Fitting a minibinder to a YHS domain protein

The site on this YHS domain protein from Pseudomonadota posed a problem of mixed chemistry. Aromatic and aliphatic side chains lay among lysines and acidic residues, so a binder had to cover nonpolar surface while leaving nearby charges with water or a suitable partner.

The target sequence was: MKFKQFLVRITAALVLFSGAASASDYSTIALAVGGYDLVSYHKGSGPTSGNGHNLANHKGNIYAFSNAKNKSAFESNPEKYLPAYGGFCAYGASLGKKFYGDPTVYKVVDGTLYLNLDKKVQSIWNKDISGNISEANNLWSSIKYVPAAEL

The starting binder, 75 residues long, was: MDEALEKFLEKFDPRRNSPSQLDLMLDLVEYLRKTYGVSYSIARDFMRRLLSGRADSDEARKLFEELRERVRRSR

All structures and binding effects described here were computed, and none was measured. Each candidate carried substitutions in the binder and was compared with the baseline, the best design up to that point. Residues named as contact partners belong to the target.

The first candidate changed arginine 15 to lysine, in a binder loop where the arginine grazed Lys97, Ala149 and Leu151. The substitution was predicted to be neutral and was not kept. Lysine made no lasting contact, suggesting that those glancing interactions contributed little.

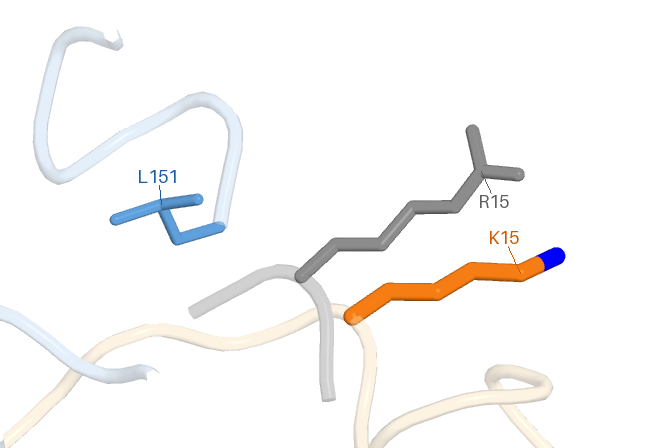
Arginine 15 to lysine near target Leu151, with the old side chain in gray, the new one in orange and the target in blue. These views use one predicted model apiece and draw its polar contacts as dashes; the description keeps to bonds found in a majority of the models.

The next candidate combined leucine 26 to glutamine with arginine 44 to histidine. The leucine, in helix 2, lay against Tyr91, Lys120, Val121 and Ile124. The arginine, in helix 3, formed a salt bridge with Asp128, rested on Gly131 and hydrogen-bonded to Asn132. The pair scored far below the baseline, and no reliable binding arrangement emerged. Placing an amide on nonpolar surface and removing a long cation could each have been responsible.

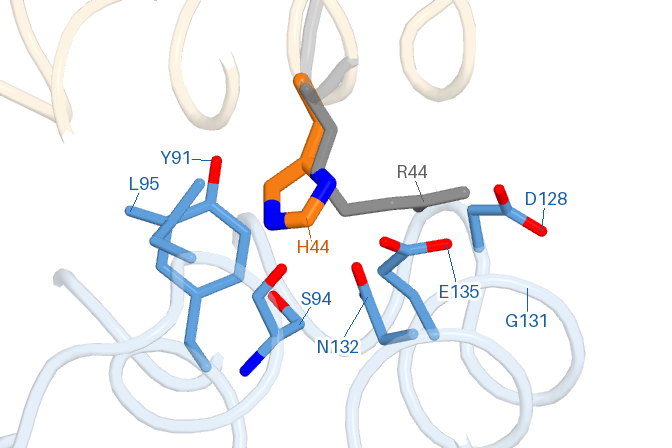
Arginine 44 to histidine, overlaid on the baseline pose, with target residues including Asp128, Gly131 and Asn132.

Arginine 15 to lysine was then paired with tyrosine 40 to glycine, which removed a helix 3 ring lying against Lys127. This was predicted to be strongly deleterious. Glycine only brushed Asp128, and binder Pro14 lost its backbone hydrogen bond to Lys97. Since the lysine alone had been neutral, glycine was the likely cause, through lost packing or a less stable helix.

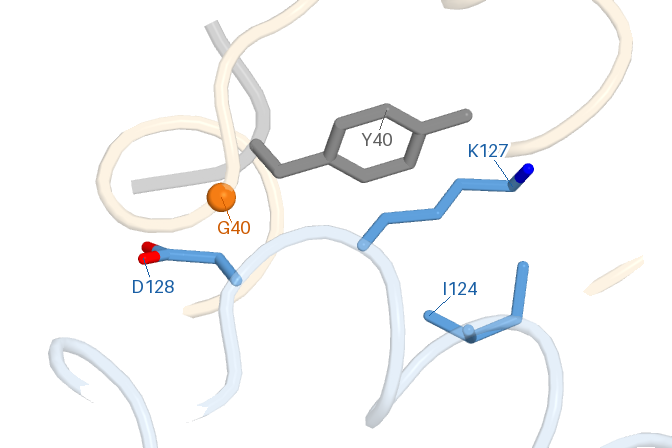
Tyrosine 40 to glycine beside target Ile124, Lys127 and Asp128.

Valine 29 to alanine and isoleucine 42 to glutamine came together. The valine, in helix 2, skimmed Tyr91, while the isoleucine, in helix 3, had no persistent partner. The candidate scored above the baseline and replaced it. Neither new residue engaged the target steadily, so the contacts did not explain the gain.

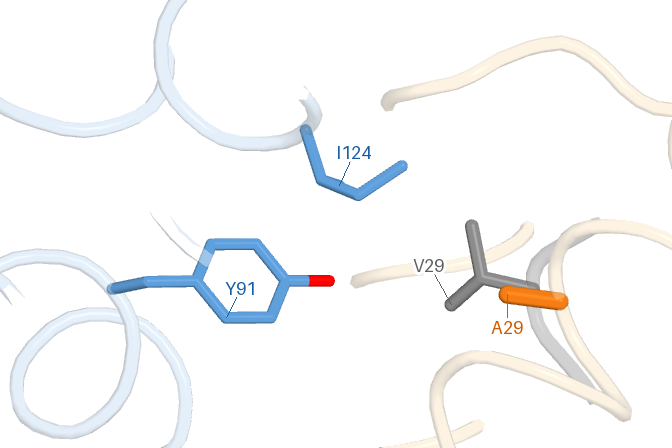
Valine 29 to alanine near target Tyr91 and Ile124.

Leucine 26 to valine shortened a side chain that now rested on Tyr91 and Ile124. It was predicted to be beneficial and was carried forward. Valine retained both partners and added Lys120 and Val121, although the salt bridges from binder Asp23 to Lys120 and binder Arg48 to Glu135 disappeared. The compact side chain may have seated helix 2 more comfortably.

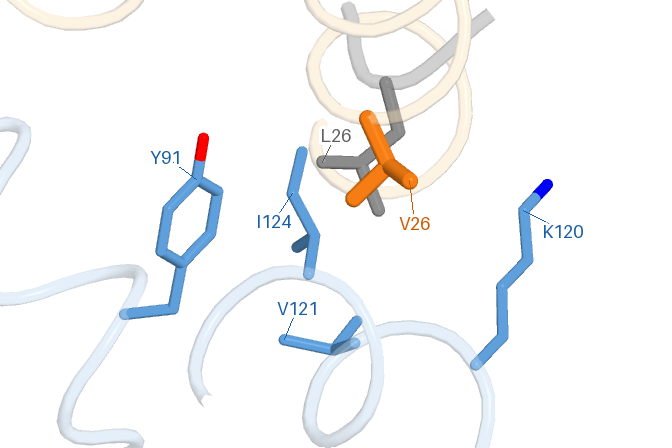
Leucine 26 to valine among target Tyr91, Lys120, Val121 and Ile124.

Another candidate joined proline 14 to phenylalanine with arginine 48 to isoleucine. The proline's backbone hydrogen-bonded to Lys97, and the arginine, in helix 3, lay across Leu95 and Leu139. It scored below the baseline. Phenylalanine merely grazed Lys97, while isoleucine touched Leu95 and Glu135 but missed Leu139. A looser loop or a shorter reach from helix 3 could have accounted for the decline.

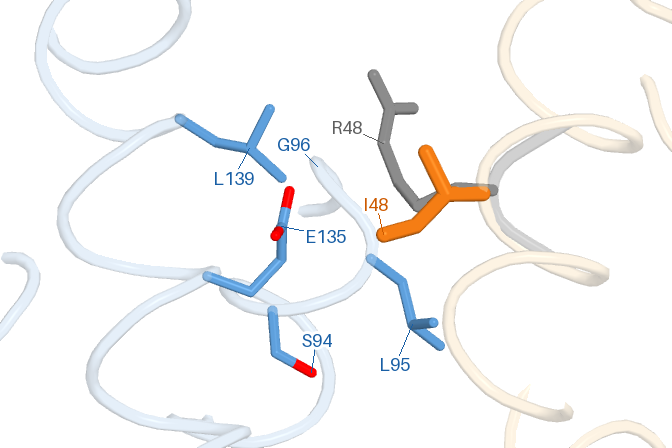
Arginine 48 to isoleucine with target residues including Leu95, Glu135 and Leu139.

In helix 2, leucine 22 to isoleucine accompanied methionine 25 to arginine. The leucine nestled among Tyr91, Phe99, Leu117 and Val121, whereas the methionine had no stable contact in this baseline. The combination was predicted to be deleterious. Isoleucine kept only Phe99 and Leu117, arginine approached Lys97 and Phe99, and binder Asn17 lost its hydrogen bond to Lys98. Altered branching may have spoiled the fit, or the added cation may have been unwelcome beside a lysine.

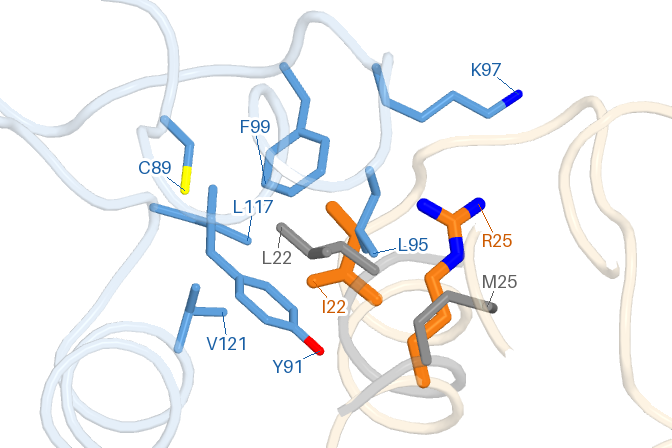
Leucine 22 to isoleucine and methionine 25 to arginine, with target residues including Tyr91, Lys97, Phe99 and Leu117.

Arginine 16 to glutamine removed a loop charge that lightly touched Lys97. The candidate scored level with the baseline and was set aside. Glutamine made the same faint contact, so charge at this position appeared unimportant.

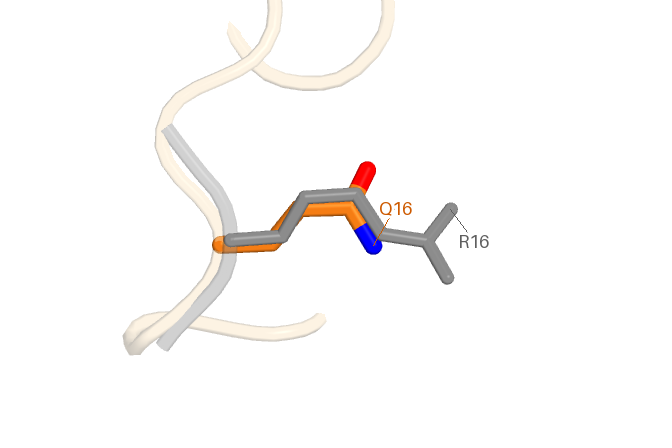
Arginine 16 to glutamine, with no target residue near enough to be shown.

Methionine 25 to leucine was combined with aspartate 45 to serine. The methionine lacked a steady partner, and the aspartate, in helix 3, sat near the similarly charged Glu135. Predicted to be beneficial, the pair entered the baseline. Leucine brushed Leu95, serine made no lasting contact, and binder Arg44 settled against Gly131, while binder Val26 lost Val121. Relief of charge repulsion was a plausible reason, though neither substitution was tested alone.

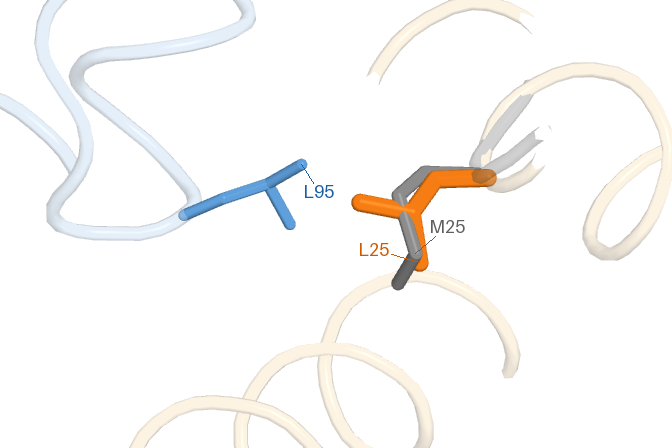
Methionine 25 to leucine beside target Leu95.

Serine 18 to threonine came with methionine 47 to asparagine. The loop serine skimmed Phe99, and the methionine extended from helix 3 onto Tyr91 and Leu95. This candidate scored below the baseline. Threonine behaved much as serine had, but asparagine scarcely reached either of the methionine's partners. A short polar amide was probably a poor cover for that nonpolar patch.

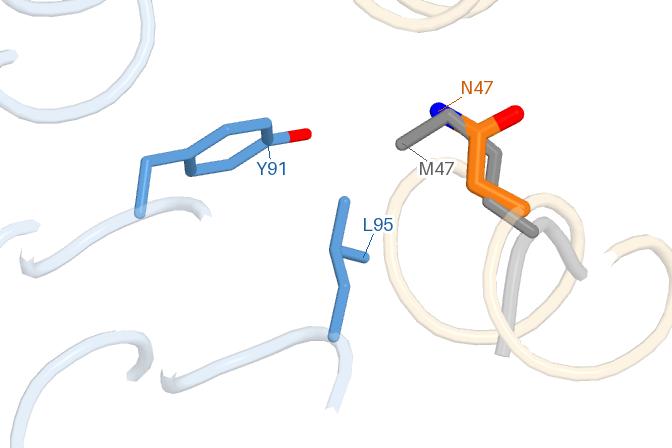
Methionine 47 to asparagine beside target Tyr91 and Leu95.

Serine 57 to lysine altered a helix 4 position with no regular target contact. The predicted effect was neutral, and the baseline stood. Lysine also found no partner, as expected for a position outside the interface.

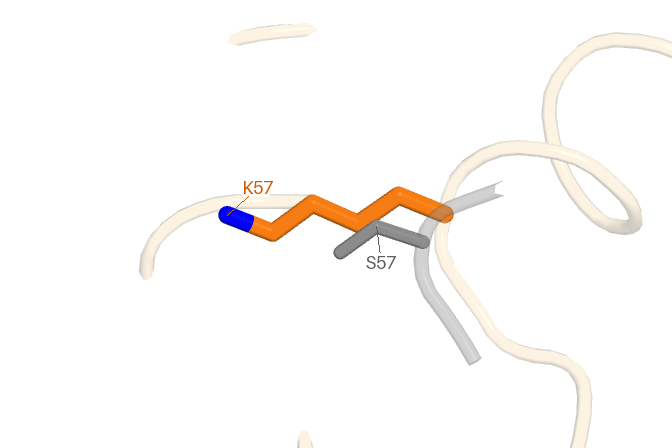
Serine 57 to lysine, with no target residue within drawing range.

Serine 41 to alanine and arginine 70 to alanine followed. The serine, in helix 3, grazed Asp128, and the arginine, in helix 4, did not engage the target. The candidate scored about the same as the baseline and was not adopted. The alanines reproduced that pattern, suggesting that neither original side chain contributed much.

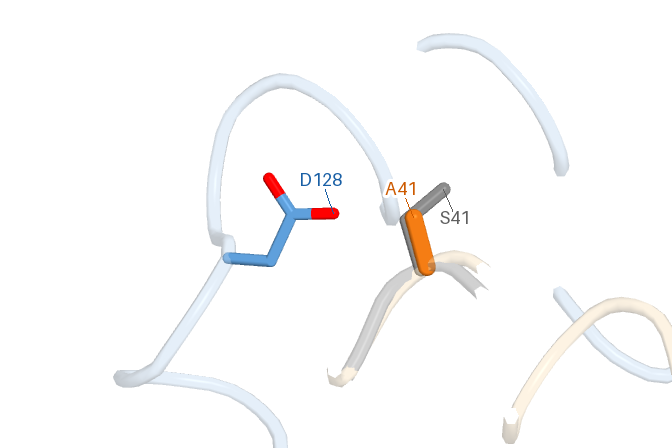
Serine 41 to alanine near target Asp128.

Asparagine 17 to lysine was tried with proline 19 to valine. The loop asparagine hydrogen-bonded to the Lys98 backbone and lay against Phe99 and Ala148, while the proline, in helix 2, rested on Leu117. The result scored far below the baseline. Valine preserved the Leu117 contact, but lysine bonded instead to the Leu151 backbone and brought its charge near Lys97, which lost its bond to binder Pro14. Repulsion and a displaced loop were likely contributors.

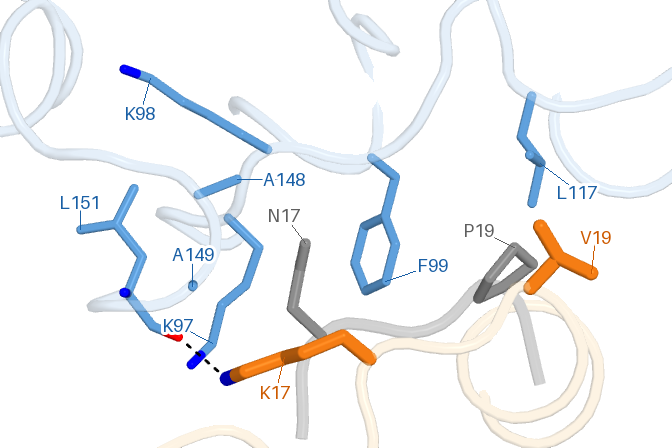
Asparagine 17 to lysine and proline 19 to valine, with target residues including Lys97, Lys98, Leu117 and Leu151.

Proline 14 to lysine and leucine 25 to tyrosine changed residues that, respectively, bonded to Lys97 through the backbone and brushed Leu95. Together they were predicted to be strongly deleterious. Tyrosine pressed against Leu95, but lysine had no steady contact, and binder Asn17 lost Lys98, Phe99 and Ala148. Either the loss of proline's rigidity or the bulk of the new ring could have dislodged the loop.

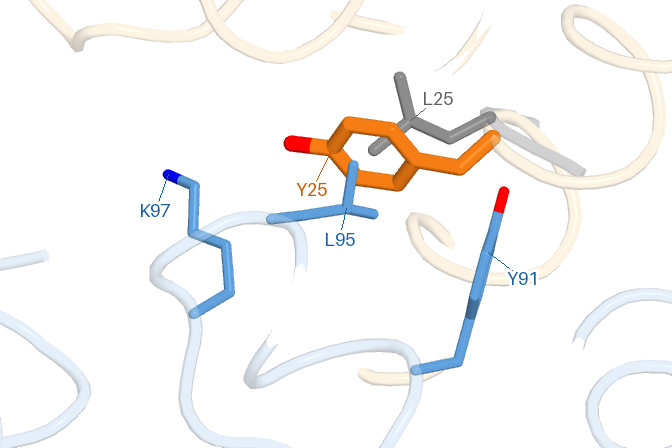
Leucine 25 to tyrosine near target Tyr91, Leu95 and Lys97.

In helix 3, tyrosine 40 to leucine was coupled with arginine 48 to phenylalanine. The tyrosine covered Ile124 and Lys127, and the arginine lay on Leu95 and Leu139 while hydrogen-bonding to the Leu95 backbone. The candidate scored below the baseline. Both replacements kept those packing partners, and leucine added Asp128, but a phenyl ring could not supply the hydrogen bond. The binder loop also lost its bonds to Lys97 and Lys98, so nonpolar contact alone seemed insufficient.

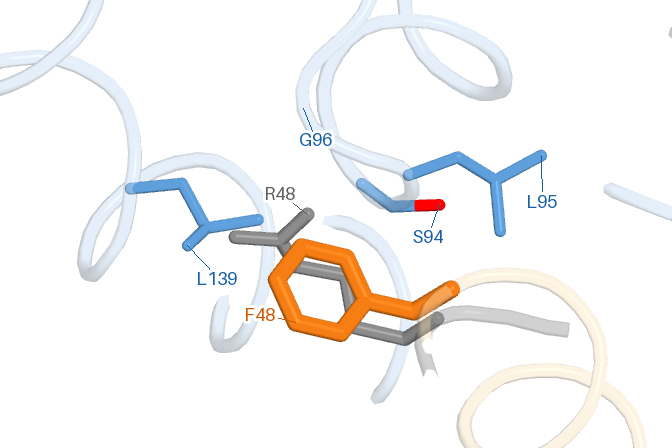
Arginine 48 to phenylalanine among target Ser94, Leu95, Gly96 and Leu139.

In helix 2, aspartate 23 to leucine accompanied valine 26 to threonine. The aspartate sat near the negative Asp118, and the valine touched Tyr91, Lys120 and Ile124. The pair was predicted to be neutral and was not retained. Leucine leaned on Lys120, while threonine met Tyr91, Val121 and Ile124. Threonine's resemblance to valine in shape may have sufficed, although opposing effects could also have cancelled.

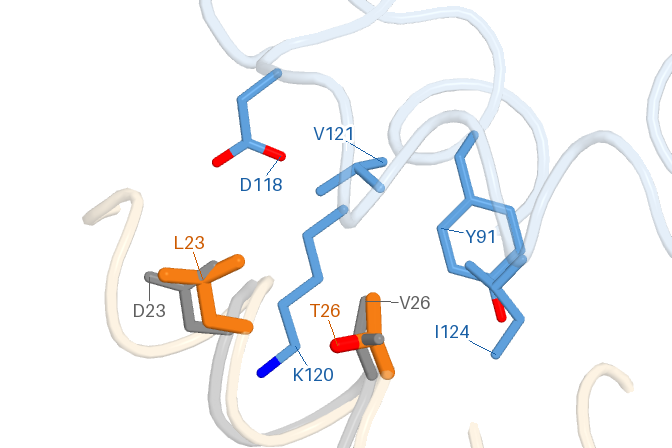
Valine 26 to threonine and aspartate 23 to leucine, with target Tyr91, Asp118, Lys120, Val121 and Ile124.

Arginine 16 to isoleucine was combined with asparagine 17 to tyrosine. The arginine skimmed Lys97, and the asparagine engaged Lys98, Phe99 and Ala148. This candidate scored far below the baseline. Tyrosine kept those partners, including the backbone hydrogen bond, and isoleucine gave up only a faint contact, so local interactions explained little. Elsewhere, binder Val26 lost Tyr91, and binder Arg48 and Arg54 lost their bonds to the Leu95 and Glu150 backbones. Accommodating the larger ring may have shifted the binder.

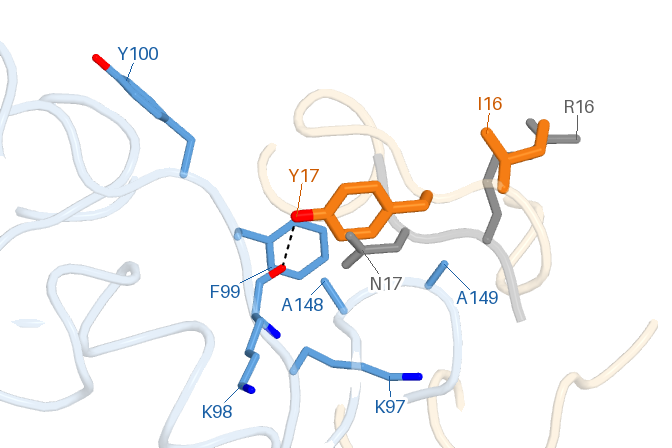
Asparagine 17 to tyrosine and arginine 16 to isoleucine, with target residues including Lys97, Lys98, Phe99 and Ala148.

Leucine 22 to phenylalanine came with arginine 44 to methionine. The leucine sat among Phe99, Leu117 and Val121, while the arginine paired with Asp128, bonded to Asn132 and lay along Gly131 and Glu135. The predicted effect was strongly deleterious, and the binder could not be placed with confidence. Crowding by the ring and loss of the salt bridge were both possible causes.

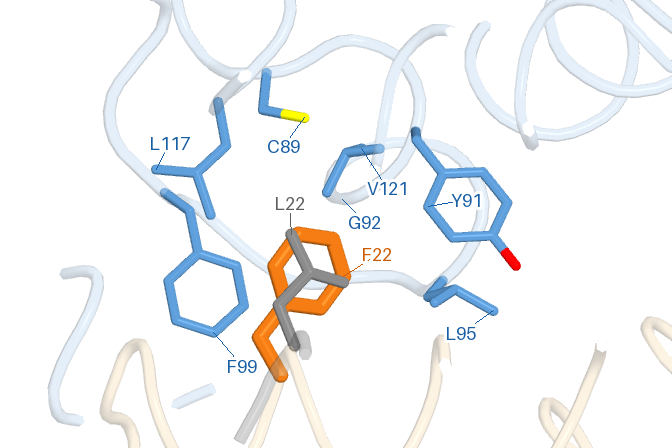
Leucine 22 to phenylalanine with target residues including Tyr91, Phe99, Leu117 and Val121.

Asparagine 17 to proline and serine 18 to threonine altered the loop residue that bonded to Lys98 and its neighbor, which grazed Phe99. The candidate scored far below the baseline. Proline retained only Phe99, threonine still grazed that ring, and the hydrogen bonds from binder Pro14 and Arg48 disappeared. Proline cannot donate a hydrogen bond and restricts the backbone, which probably disturbed the loop, although threonine's share was not isolated.

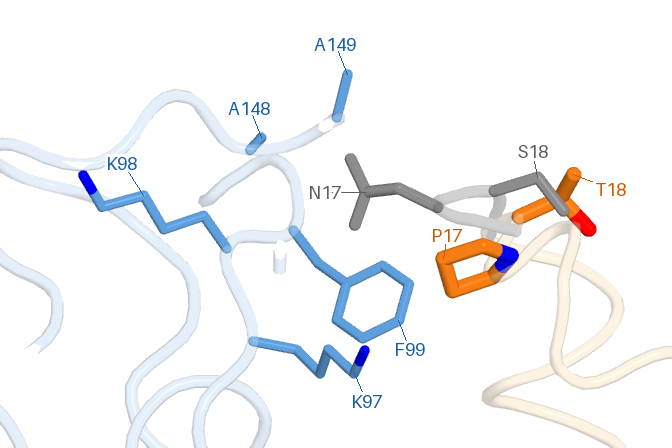
Asparagine 17 to proline and serine 18 to threonine, with target Lys97, Lys98, Phe99, Ala148 and Ala149.

The best design therefore carried methionine 25 to leucine, leucine 26 to valine, valine 29 to alanine, isoleucine 42 to glutamine and aspartate 45 to serine. It scored far above the starting binder, and its interface was predicted with confidence.

Its sequence was: MDEALEKFLEKFDPRRNSPSQLDLLVDLAEYLRKTYGVSYSQARSFMRRLLSGRADSDEARKLFEELRERVRRSR

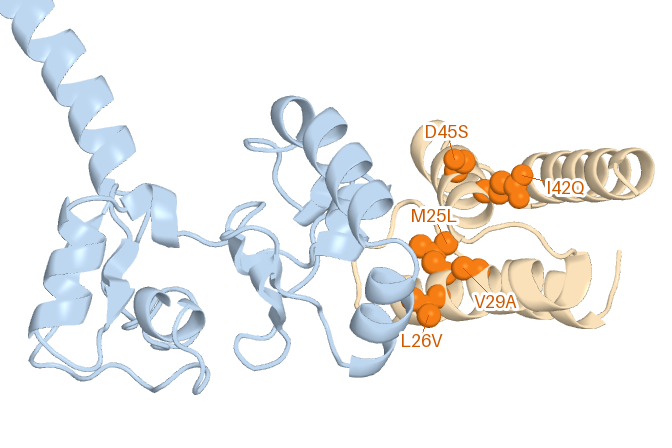
The final complex, with the target in pale blue, the binder in pale orange and side chains that differ from the start as orange spheres.

The predictions favored modestly sized nonpolar side chains over the target's hydrophobic surface. Binder Pro19 rested on Leu117, binder Leu22 fitted among Phe99, Leu117 and Val121, and binder Met47 and Leu51 covered Leu95. Against Tyr91 and Ile124, valine was preferred to leucine at binder position 26, the only gain traced to a single substitution. Binder Tyr40 extended the packing to Lys127.

Around that surface, the predictions favored specific polar partners. The binder loop was best served by Pro14 and the small amide of Asn17, bonded to target Lys97 and Lys98. Binder Asp27 paired with Lys120, binder Arg44 with Asp128 and Asn132, and binder Arg48 and Arg54 with the target backbone, while an uncharged residue at binder position 45 avoided a like charge near Glu135. Judged mostly from paired substitutions, the changes to avoid in the binder were replacing Pro14 or Asn17, reshaping Leu22, putting glycine at position 40 or a short polar residue at 47, and giving up the arginines at 44 and 48.